A minibinder against a Treponema transcription initiation protein

The target was a transcription initiation protein from an unclassified Treponema.

Target sequence: MKYLLIIGHDDNFGPSQSLISRIMDWNEEMSERKILLDSNPLKPWIEAKTIRVRNGKPEVLPGSFSDSTEKISAYALVSCKSESEAISIACAHPMAMEAVIEVRPIWEDIAAM

Starting binder sequence: GPLTADELEAELERRVAEIDAADAAAMAGLDEAGKRRWRRAHRRARRQLIFDVIDEFIDDLRARGLSDDSPEFKYNVNEPYESYIAIVNRNQ

Computed backbone of the complex, before any changes:
Amino acid sequence: MKYLLIIGHDDNFGPSQSLISRIMDWNEEMSERKILLDSNPLKPWIEAKTIRVRNGKPEVLPGSFSDSTEKISAYALVSCKSESEAISIACAHPMAMEAVIEVRPIWEDIAAM
Amino acid sequence: GPLTADELEAELERRVAEIDAADAAAMAGLDEAGKRRWRRAHRRARRQLIFDVIDEFIDDLRARGLSDDSPEFKYNVNEPYESYIAIVNRNQ
């Protein structure tokens, strides 16, 4: 079963060499275990564009569409045996302690169609 | 003036390639099992070399007078770390 880990932080977040090293260790372990399928950091939310089309008219606005103070900063696509495993590996991710992770199940039956 | 995000990524990629070339030279003459063993044993040292490069960019930001607490400083500090992770992910 696939899950998207949506990783975010607020404006008080500052990376450290220790945090980045622990994230890379987590990525290596999850890849060795065949759990991690894909992962990338994202450029900051201020570089995002939000797009809506209403009545055939496109609107392109700078920034995120979310009002959350915790902005998305990375993602990880994982393949787990269960939701309990997905939650367990997310709890072990270094960003869970210093920031935030949302565990979102992927609707695989629909995606395969 | 300060590097753009794209210029910083390109410079970091160039510096990582130099470290990779030195690693390849150090592994010269090893079989594939020996190379895997060498990479595993030197994984942390390689990260520290790359972190030293990132520290150079951060020191340059401080030399330009940016306050450590400013949003501009925090934004520019995140870019080299994010660029490094992206480069590693592309090379896997």
């Amino acid at each position: 079963m696939k899950y998207l880990l949506i990783i975010g932080h607020d404006d008080n977040f500052g990376p450290s060499q220790s945090l980045i090293s622990r994230i890379m260790d987590w990525n290596e372990e999850m890849s060795e275990r065949k759990i991690l399928l894909d992962s990338n950091p994202l450029k900051p939310w201020i570089e995002a564009k939000t797009i809506r089309v209403r009545n055939g008219k496109p609107e392109v606005l700078p920034g995120s569409f979310s009002d959350s103070t915790e902005k998305i900063s990375a993602y990880a696509l994982v393949s787990c045996k269960s939701e309990s495993e997905a939650i367990s590996i997310a709890c072990a991710h270094p960003m869970a302690m210093e920031a935030v992770i949302e565990v979102r199940p992927i609707w695989e039956d629909i995606a395969a169609m | 003036g300060p590097l753009t995000a794209d210029e910083l990524e390109a410079e970091l990629e160039r510096r990582v390639a130099e470290i990779d070339a030195a690693d390849a030279a150090a592994m010269a003459g090893l079989d594939e099992a020996g190379k895997r063993r060498w990479r595993r044993a030197h994984r942390r040292a390689r990260r520290q070399l790359i972190f030293d490069v990132i520290d150079e960019f951060i020191d340059d930001l401080r030399a330009r007078g940016l306050s450590d607490d400013s949003p501009e400083f925090k934004y520019n500090v995140n870019e080299p770390y994010e660029s490094y992770i992206a480069i590693v992910n592309r090379n896997q």

Every judgement of binding here rests on a calculation from predicted structures, and neither the structures nor the outcomes were measured.

The first variant carried Glu82→Phe in helix 3 of the binder, and predicted binding was far stronger. The starting design could not be placed reliably on the target, whereas the variant settled into a defined position with Phe82 against the target's Phe13 and Pro41. A carboxylate is costly to bury among such nonpolar rings, so the phenyl group probably supplied an anchor that glutamate could not. This variant became the template, the best design so far and the basis for further changes.

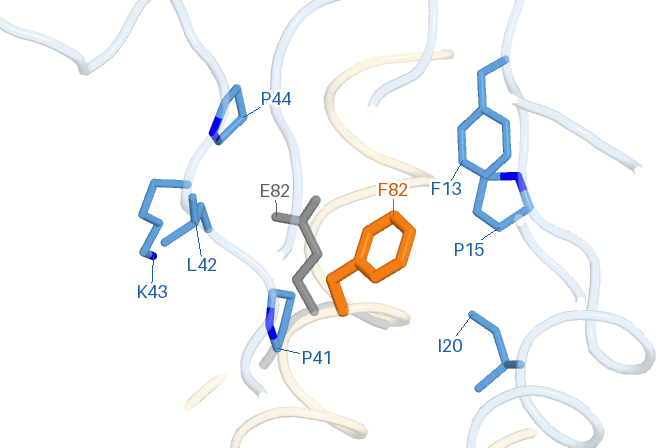
Binder Glu82→Phe, with the old side chain in gray, the new one in orange and target residues, including Phe13, Pro15, Ile20 and Pro41, in blue. Only one of the repeated predictions is pictured each time, with dashes for its possible hydrogen bonds; the text counts only contacts that most of the models share.

With Arg47→Met in helix 2, the modelled interaction got much weaker. The binder's arginine had formed salt bridges with target Asp25 and Glu28, donated a hydrogen bond to the backbone of Ser21, and lain against Ser21 and Met24. Methionine kept only the packing on Ser21. Elsewhere, binder Val88 gained contact with target Met24, but binder Ile85 lost target Ile23, and binder Glu79 came near the like charge of target Glu47. The likeliest cause of the setback was the removal of a positive charge from an acidic patch.

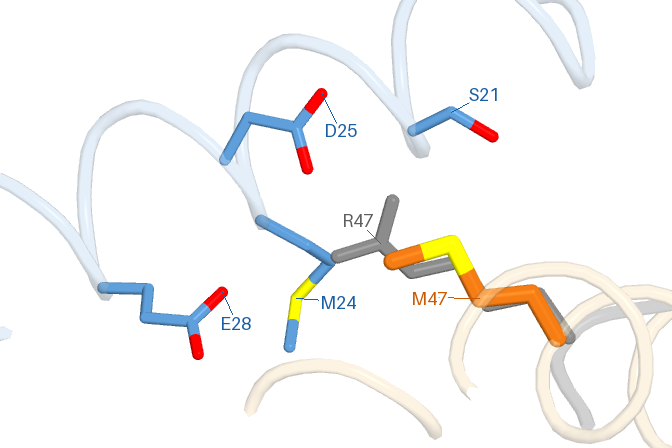
Binder Arg47→Met beside target Ser21, Met24, Asp25 and Glu28.

Tyr75→Glu, in helix 3, left predicted binding about the same. The tyrosine had rested on target Pro44 and hydrogen-bonded to target Glu47, while the glutamate found no lasting partner. Those interactions apparently contributed little on balance, a reminder that a visible contact need not be an important one. The template kept Tyr75.

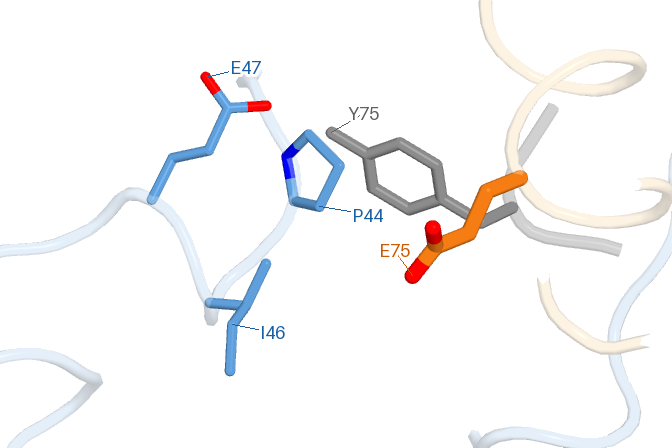
Binder Tyr75→Glu with target Pro44, Ile46 and Glu47.

The helix 2 variant Arg47→His came out behind in the prediction. Histidine still lay against target Ser21 and Met24, but made neither the salt bridges nor the backbone hydrogen bond. Binder Val88 picked up target Met24, and binder Phe82 lost touch with target Phe13. Being shorter than arginine and mostly uncharged at neutral pH, histidine was presumably a poor partner for the target's carboxylates.

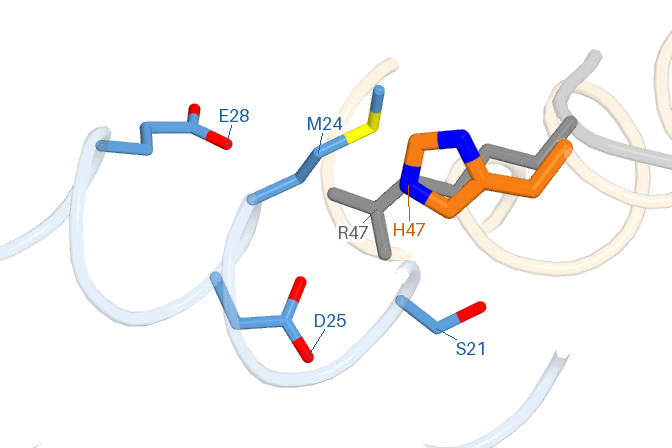
Binder Arg47→His with target Ser21, Met24, Asp25 and Glu28.

Asn89→Thr, near the end of helix 3, was strongly disfavored by the calculation. The asparagine had made hydrogen bonds to the target's Ser39 backbone and to Asn40, residues that threonine only grazed. Binder Ile85 also lost its contact with target Met24, and binder Glu79 approached target Glu47. Threonine is polar too, but its short, branched side chain probably could not reproduce the reach and geometry of the amide.

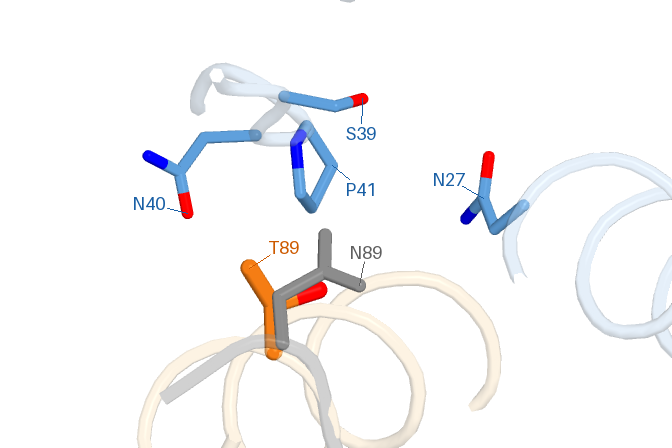
Binder Asn89→Thr near target Asn27, Ser39, Asn40 and Pro41.

Glu11→Leu in helix 1 and Arg64→Gln in helix 2 were made together, and the variant was expected to be a stronger binder. Neither position had a persistent contact with the target before or after, so the contacts did not explain the gain, and it could not be assigned to either change alone. Both entered the template.

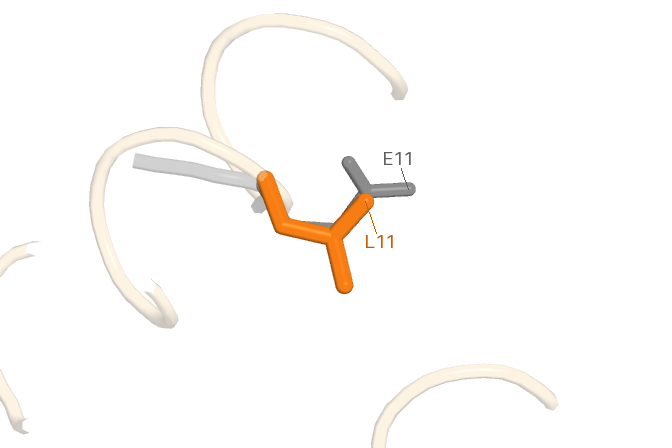
Binder Glu11→Leu, with no target residue near enough to be drawn.

Lys74→Arg in helix 3 made no appreciable difference to the prediction. Lysine had brushed the target's Asp11 and Asn12, and arginine did the same while also skimming Phe13. Exchanging one long cation for another at the rim of the site created no firm interaction, and Lys74 stayed.

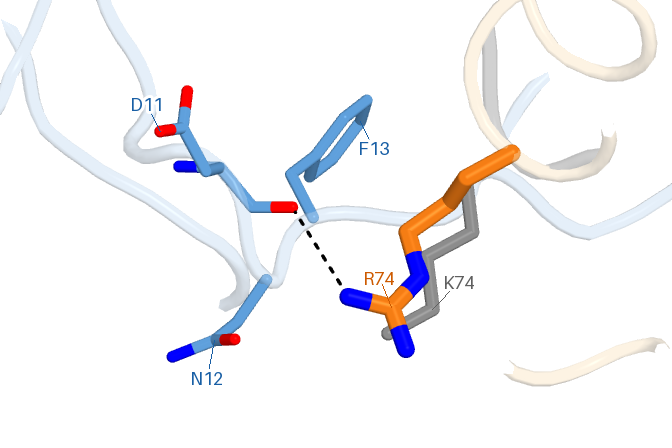
Binder Lys74→Arg beside target Asp11, Asn12 and Phe13.

A variant combining Asn78→Val and Phe82→Val, both in helix 3, fell far behind in the prediction. In the template, Asn78 had rested on target Pro15, and Phe82 on target Phe13 and Pro41. With the valines, no dependable arrangement of the complex emerged. Loss of the aromatic anchor was a plausible cause, given the earlier effect of Glu82→Phe, although valine's poor fit to helices could have mattered at either position.

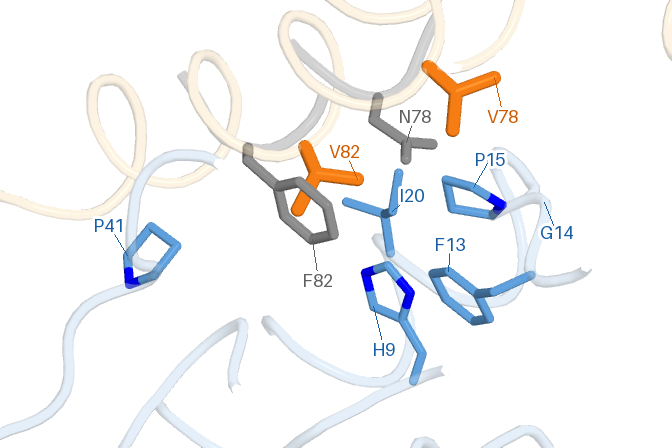
Binder Asn78→Val and Phe82→Val with target residues including Phe13, Pro15, Ile20 and Pro41.

When Arg43→Asn in helix 2 was paired with Phe82→Trp in helix 3, the modelled interaction got stronger. Tryptophan retained the contacts with target Phe13 and Pro41 and extended to Pro15, Ile20 and Ile23. At binder position 43, packing and a salt bridge with target Glu28 gave way to a hydrogen bond with the same residue, and binder Arg36 gained contact with target Glu32. The larger indole may have filled the nonpolar patch more completely, but neither change was tested alone. Both were carried into the template.

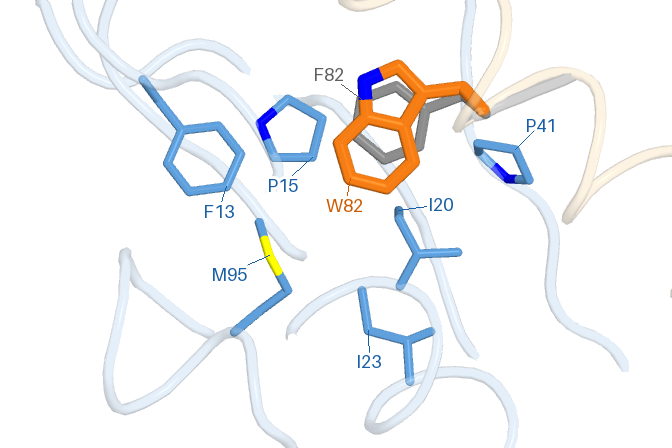
Binder Phe82→Trp among target Phe13, Pro15, Ile20, Ile23, Pro41 and Met95.

Arg47→Gln in helix 2, together with Ile85→Thr in helix 3, gave weaker predicted binding. Glutamine hydrogen-bonded to target Ser21 and lay against Ser21 and Met24, but lacked the salt bridges. Isoleucine had touched target Ile20, Ile23, Met24 and Pro41, of which threonine kept only Pro41. The binder's Asn43 and Asn89 also lost their hydrogen bonds to target Glu28 and Asn40, respectively. A new salt bridge from binder Arg44 to target Asp25 and contact between binder Val88 and target Met24 evidently did not compensate. Lost charge and lost nonpolar surface could both have contributed.

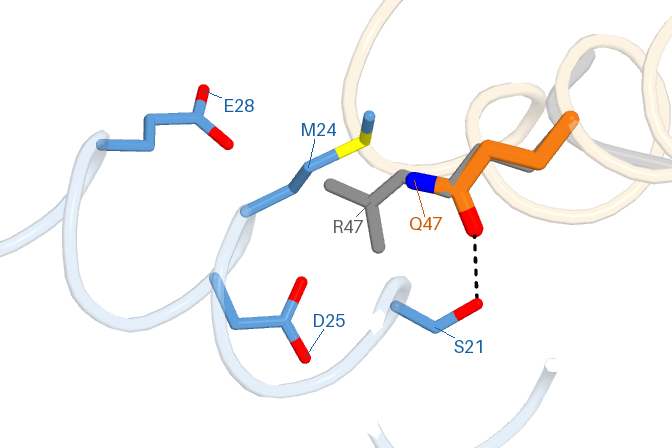
Binder Arg47→Gln with target Ser21, Met24, Asp25 and Glu28.

The helix 3 changes Asn78→Ser and Ile85→Val came out about level with the template in the prediction. Serine preserved the contact with target Pro15, and valine held target Ile20, Met24 and Pro41 while giving up Ile23. A smaller side chain thus seemed acceptable at binder position 85 when it stayed nonpolar. The hydrogen bond from binder Asn89 to target Asn40 disappeared as well, suggesting that this particular bond was dispensable. Neither change was retained.

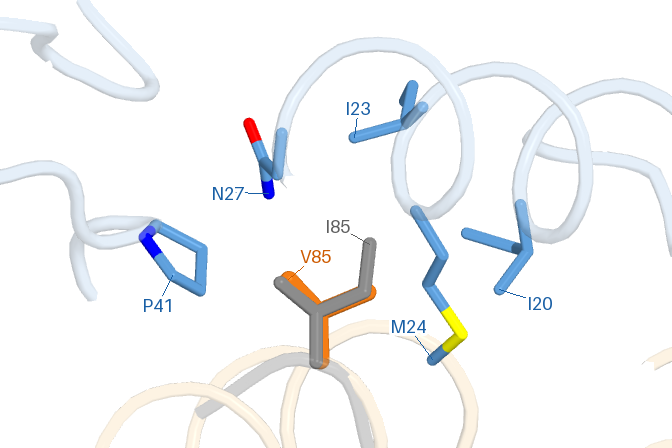
Binder Ile85→Val among target Ile20, Ile23, Met24, Asn27 and Pro41.

Lys74→Arg was tried again, now on the template containing Asn43 and Trp82, and predicted binding was essentially unchanged. In this setting neither side chain kept up any contact with the target, which fitted the lack of effect. The lysine remained.

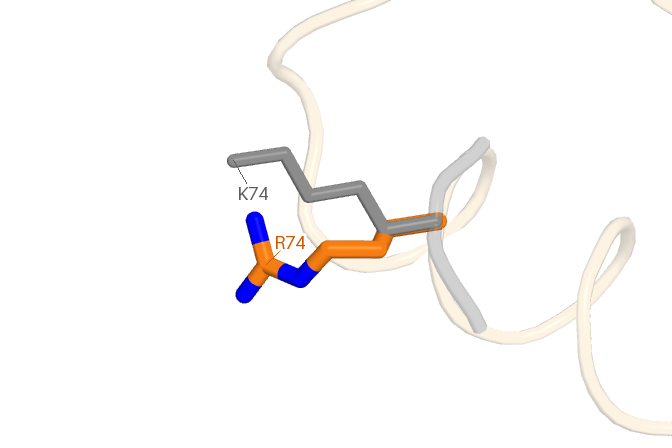
Binder Lys74→Arg, with no target residue within drawing distance.

Arg47→Ile in helix 2 and Glu79→Gly in helix 3 produced a variant expected to be a much weaker binder. It had no reliable placement on the target. Glu79 had only skirted target Lys43 and Pro44, whereas Arg47 had held the salt bridges to target Asp25 and Glu28, which isoleucine cannot form. That loss agreed with the earlier results at position 47, though glycine may also have destabilized helix 3.

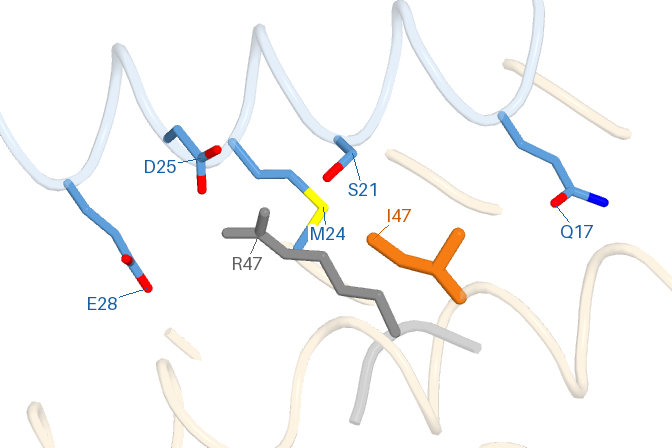
Binder Arg47→Ile with target Gln17, Ser21, Met24, Asp25 and Glu28.

Glu79→Asn, made alone, was neither favored nor disfavored by the calculation. Glancing contact with target Lys43 and Pro44 became glancing contact with Pro44 only. The negative charge at this helix 3 position therefore appeared to matter little, and the template was left as it was.

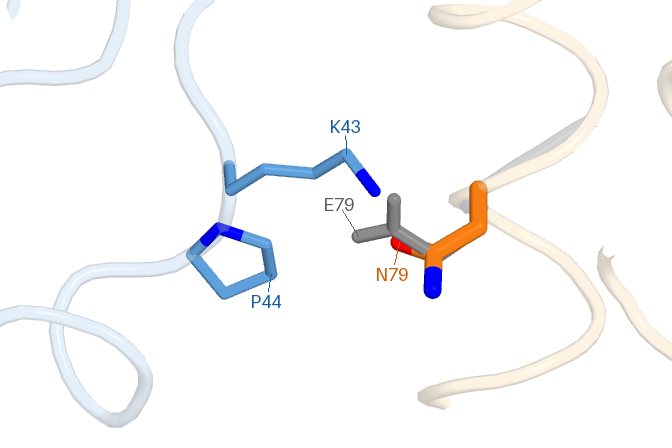
Binder Glu79→Asn near target Lys43 and Pro44.

After Asn78→Leu in helix 3, the modelled interaction stayed about as strong as before. Leucine kept the contact with target Pro15 and added Phe13. However, binder Trp82 lost target Pro15, and binder Tyr81 lost its hydrogen bond to target Gln17, so the gain may have been cancelled by losses among its neighbors. The change was not adopted.

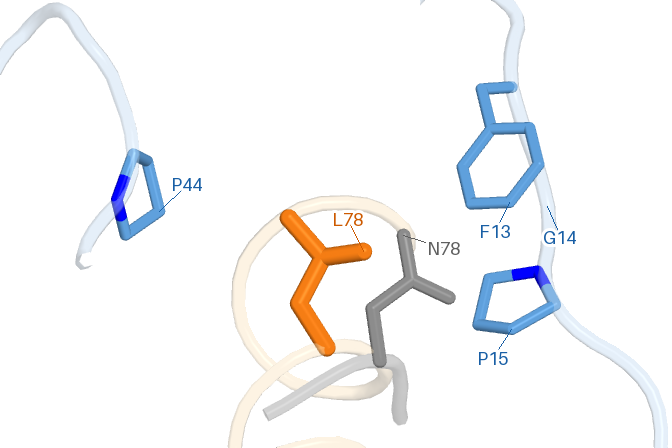
Binder Asn78→Leu with target Phe13, Gly14, Pro15 and Pro44.

With Arg47→Tyr in helix 2 and Asn89→Leu in helix 3, predicted binding was far weaker, and the binder's position on the target became uncertain. Tyrosine could not replace arginine's salt bridges to target Asp25 and Glu28, and a leucine side chain could not hydrogen-bond to target Ser39 or Asn40. Each position had been sensitive when changed alone, so either change or both could have been responsible.

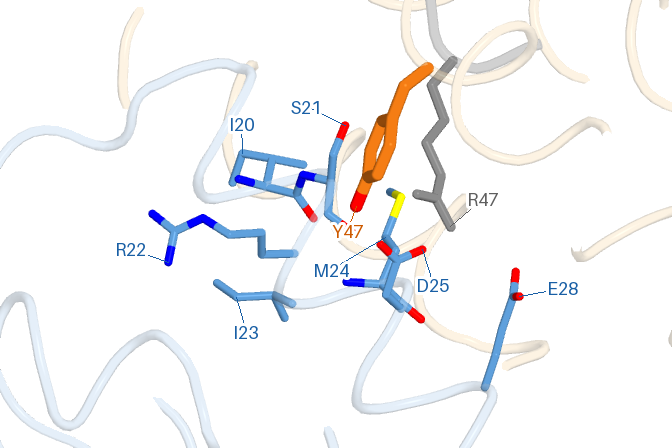
Binder Arg47→Tyr, with the variant superimposed on the template's pose, near target residues including Ser21, Met24, Asp25 and Glu28.

Tyr81→Val and Tyr84→Ile, made together in helix 3, were heavily disfavored by the calculation. Tyr81 had covered target Pro15, Gln17 and Ile20 and hydrogen-bonded to Gln17, while Tyr84 had leaned on target Met24. Without them, no trustworthy binding mode was found. The shorter, branched replacements probably could not span the same surface, although their separate effects remained unknown.

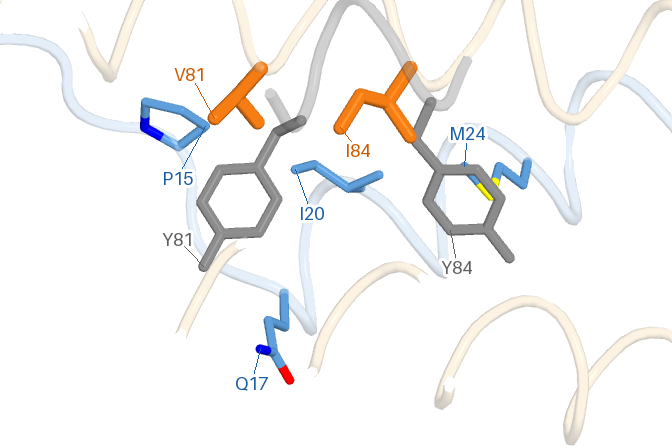
Binder Tyr81→Val and Tyr84→Ile with target Pro15, Gln17, Ile20 and Met24.

The best design overall differed from the start by Glu11→Leu, Arg43→Asn, Arg64→Gln and Glu82→Trp, the last reached by way of phenylalanine. Its predicted binding was far stronger than that of the starting design, and its interface was modelled with confidence.

Final binder sequence: GPLTADELEALLERRVAEIDAADAAAMAGLDEAGKRRWRRAHNRARRQLIFDVIDEFIDDLRAQGLSDDSPEFKYNVNEPYWSYIAIVNRNQ

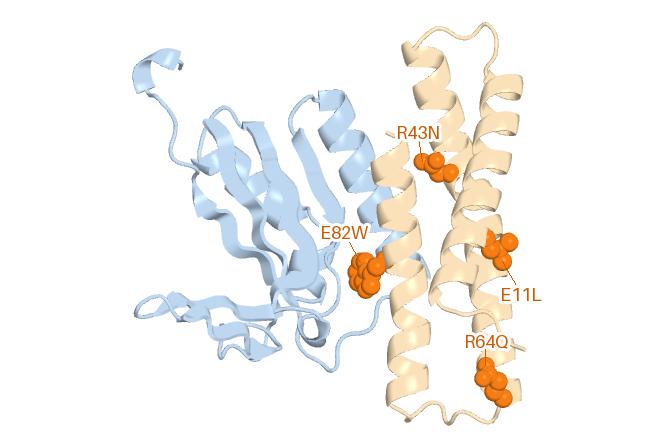
The whole final complex, with the target in pale blue, the binder in pale orange and the side chains that differ from the start as orange spheres.

The predictions favored a binder that covered the target's nonpolar patch with helix 3. At binder position 82 they preferred a large aromatic side chain, with tryptophan in the best design reaching target Phe13, Pro15, Ile20, Ile23 and Pro41. Around it, they favored isoleucine or valine at binder position 85, retention of the Tyr81 and Tyr84 pair, and Asn89 with its hydrogen bond to the target's Ser39 backbone.

On helix 2, the calculation favored Arg47 opposite the target's Asp25 and Glu28, and every variant lacking it came out behind. Binder positions 74, 75, 78 and 79 each accepted at least one replacement with little predicted effect. The changes to avoid, by these predictions, were an acidic or probably a small residue at 82, an uncharged residue at 47, loss of the amide at 89, and shrinking Tyr81 and Tyr84 together.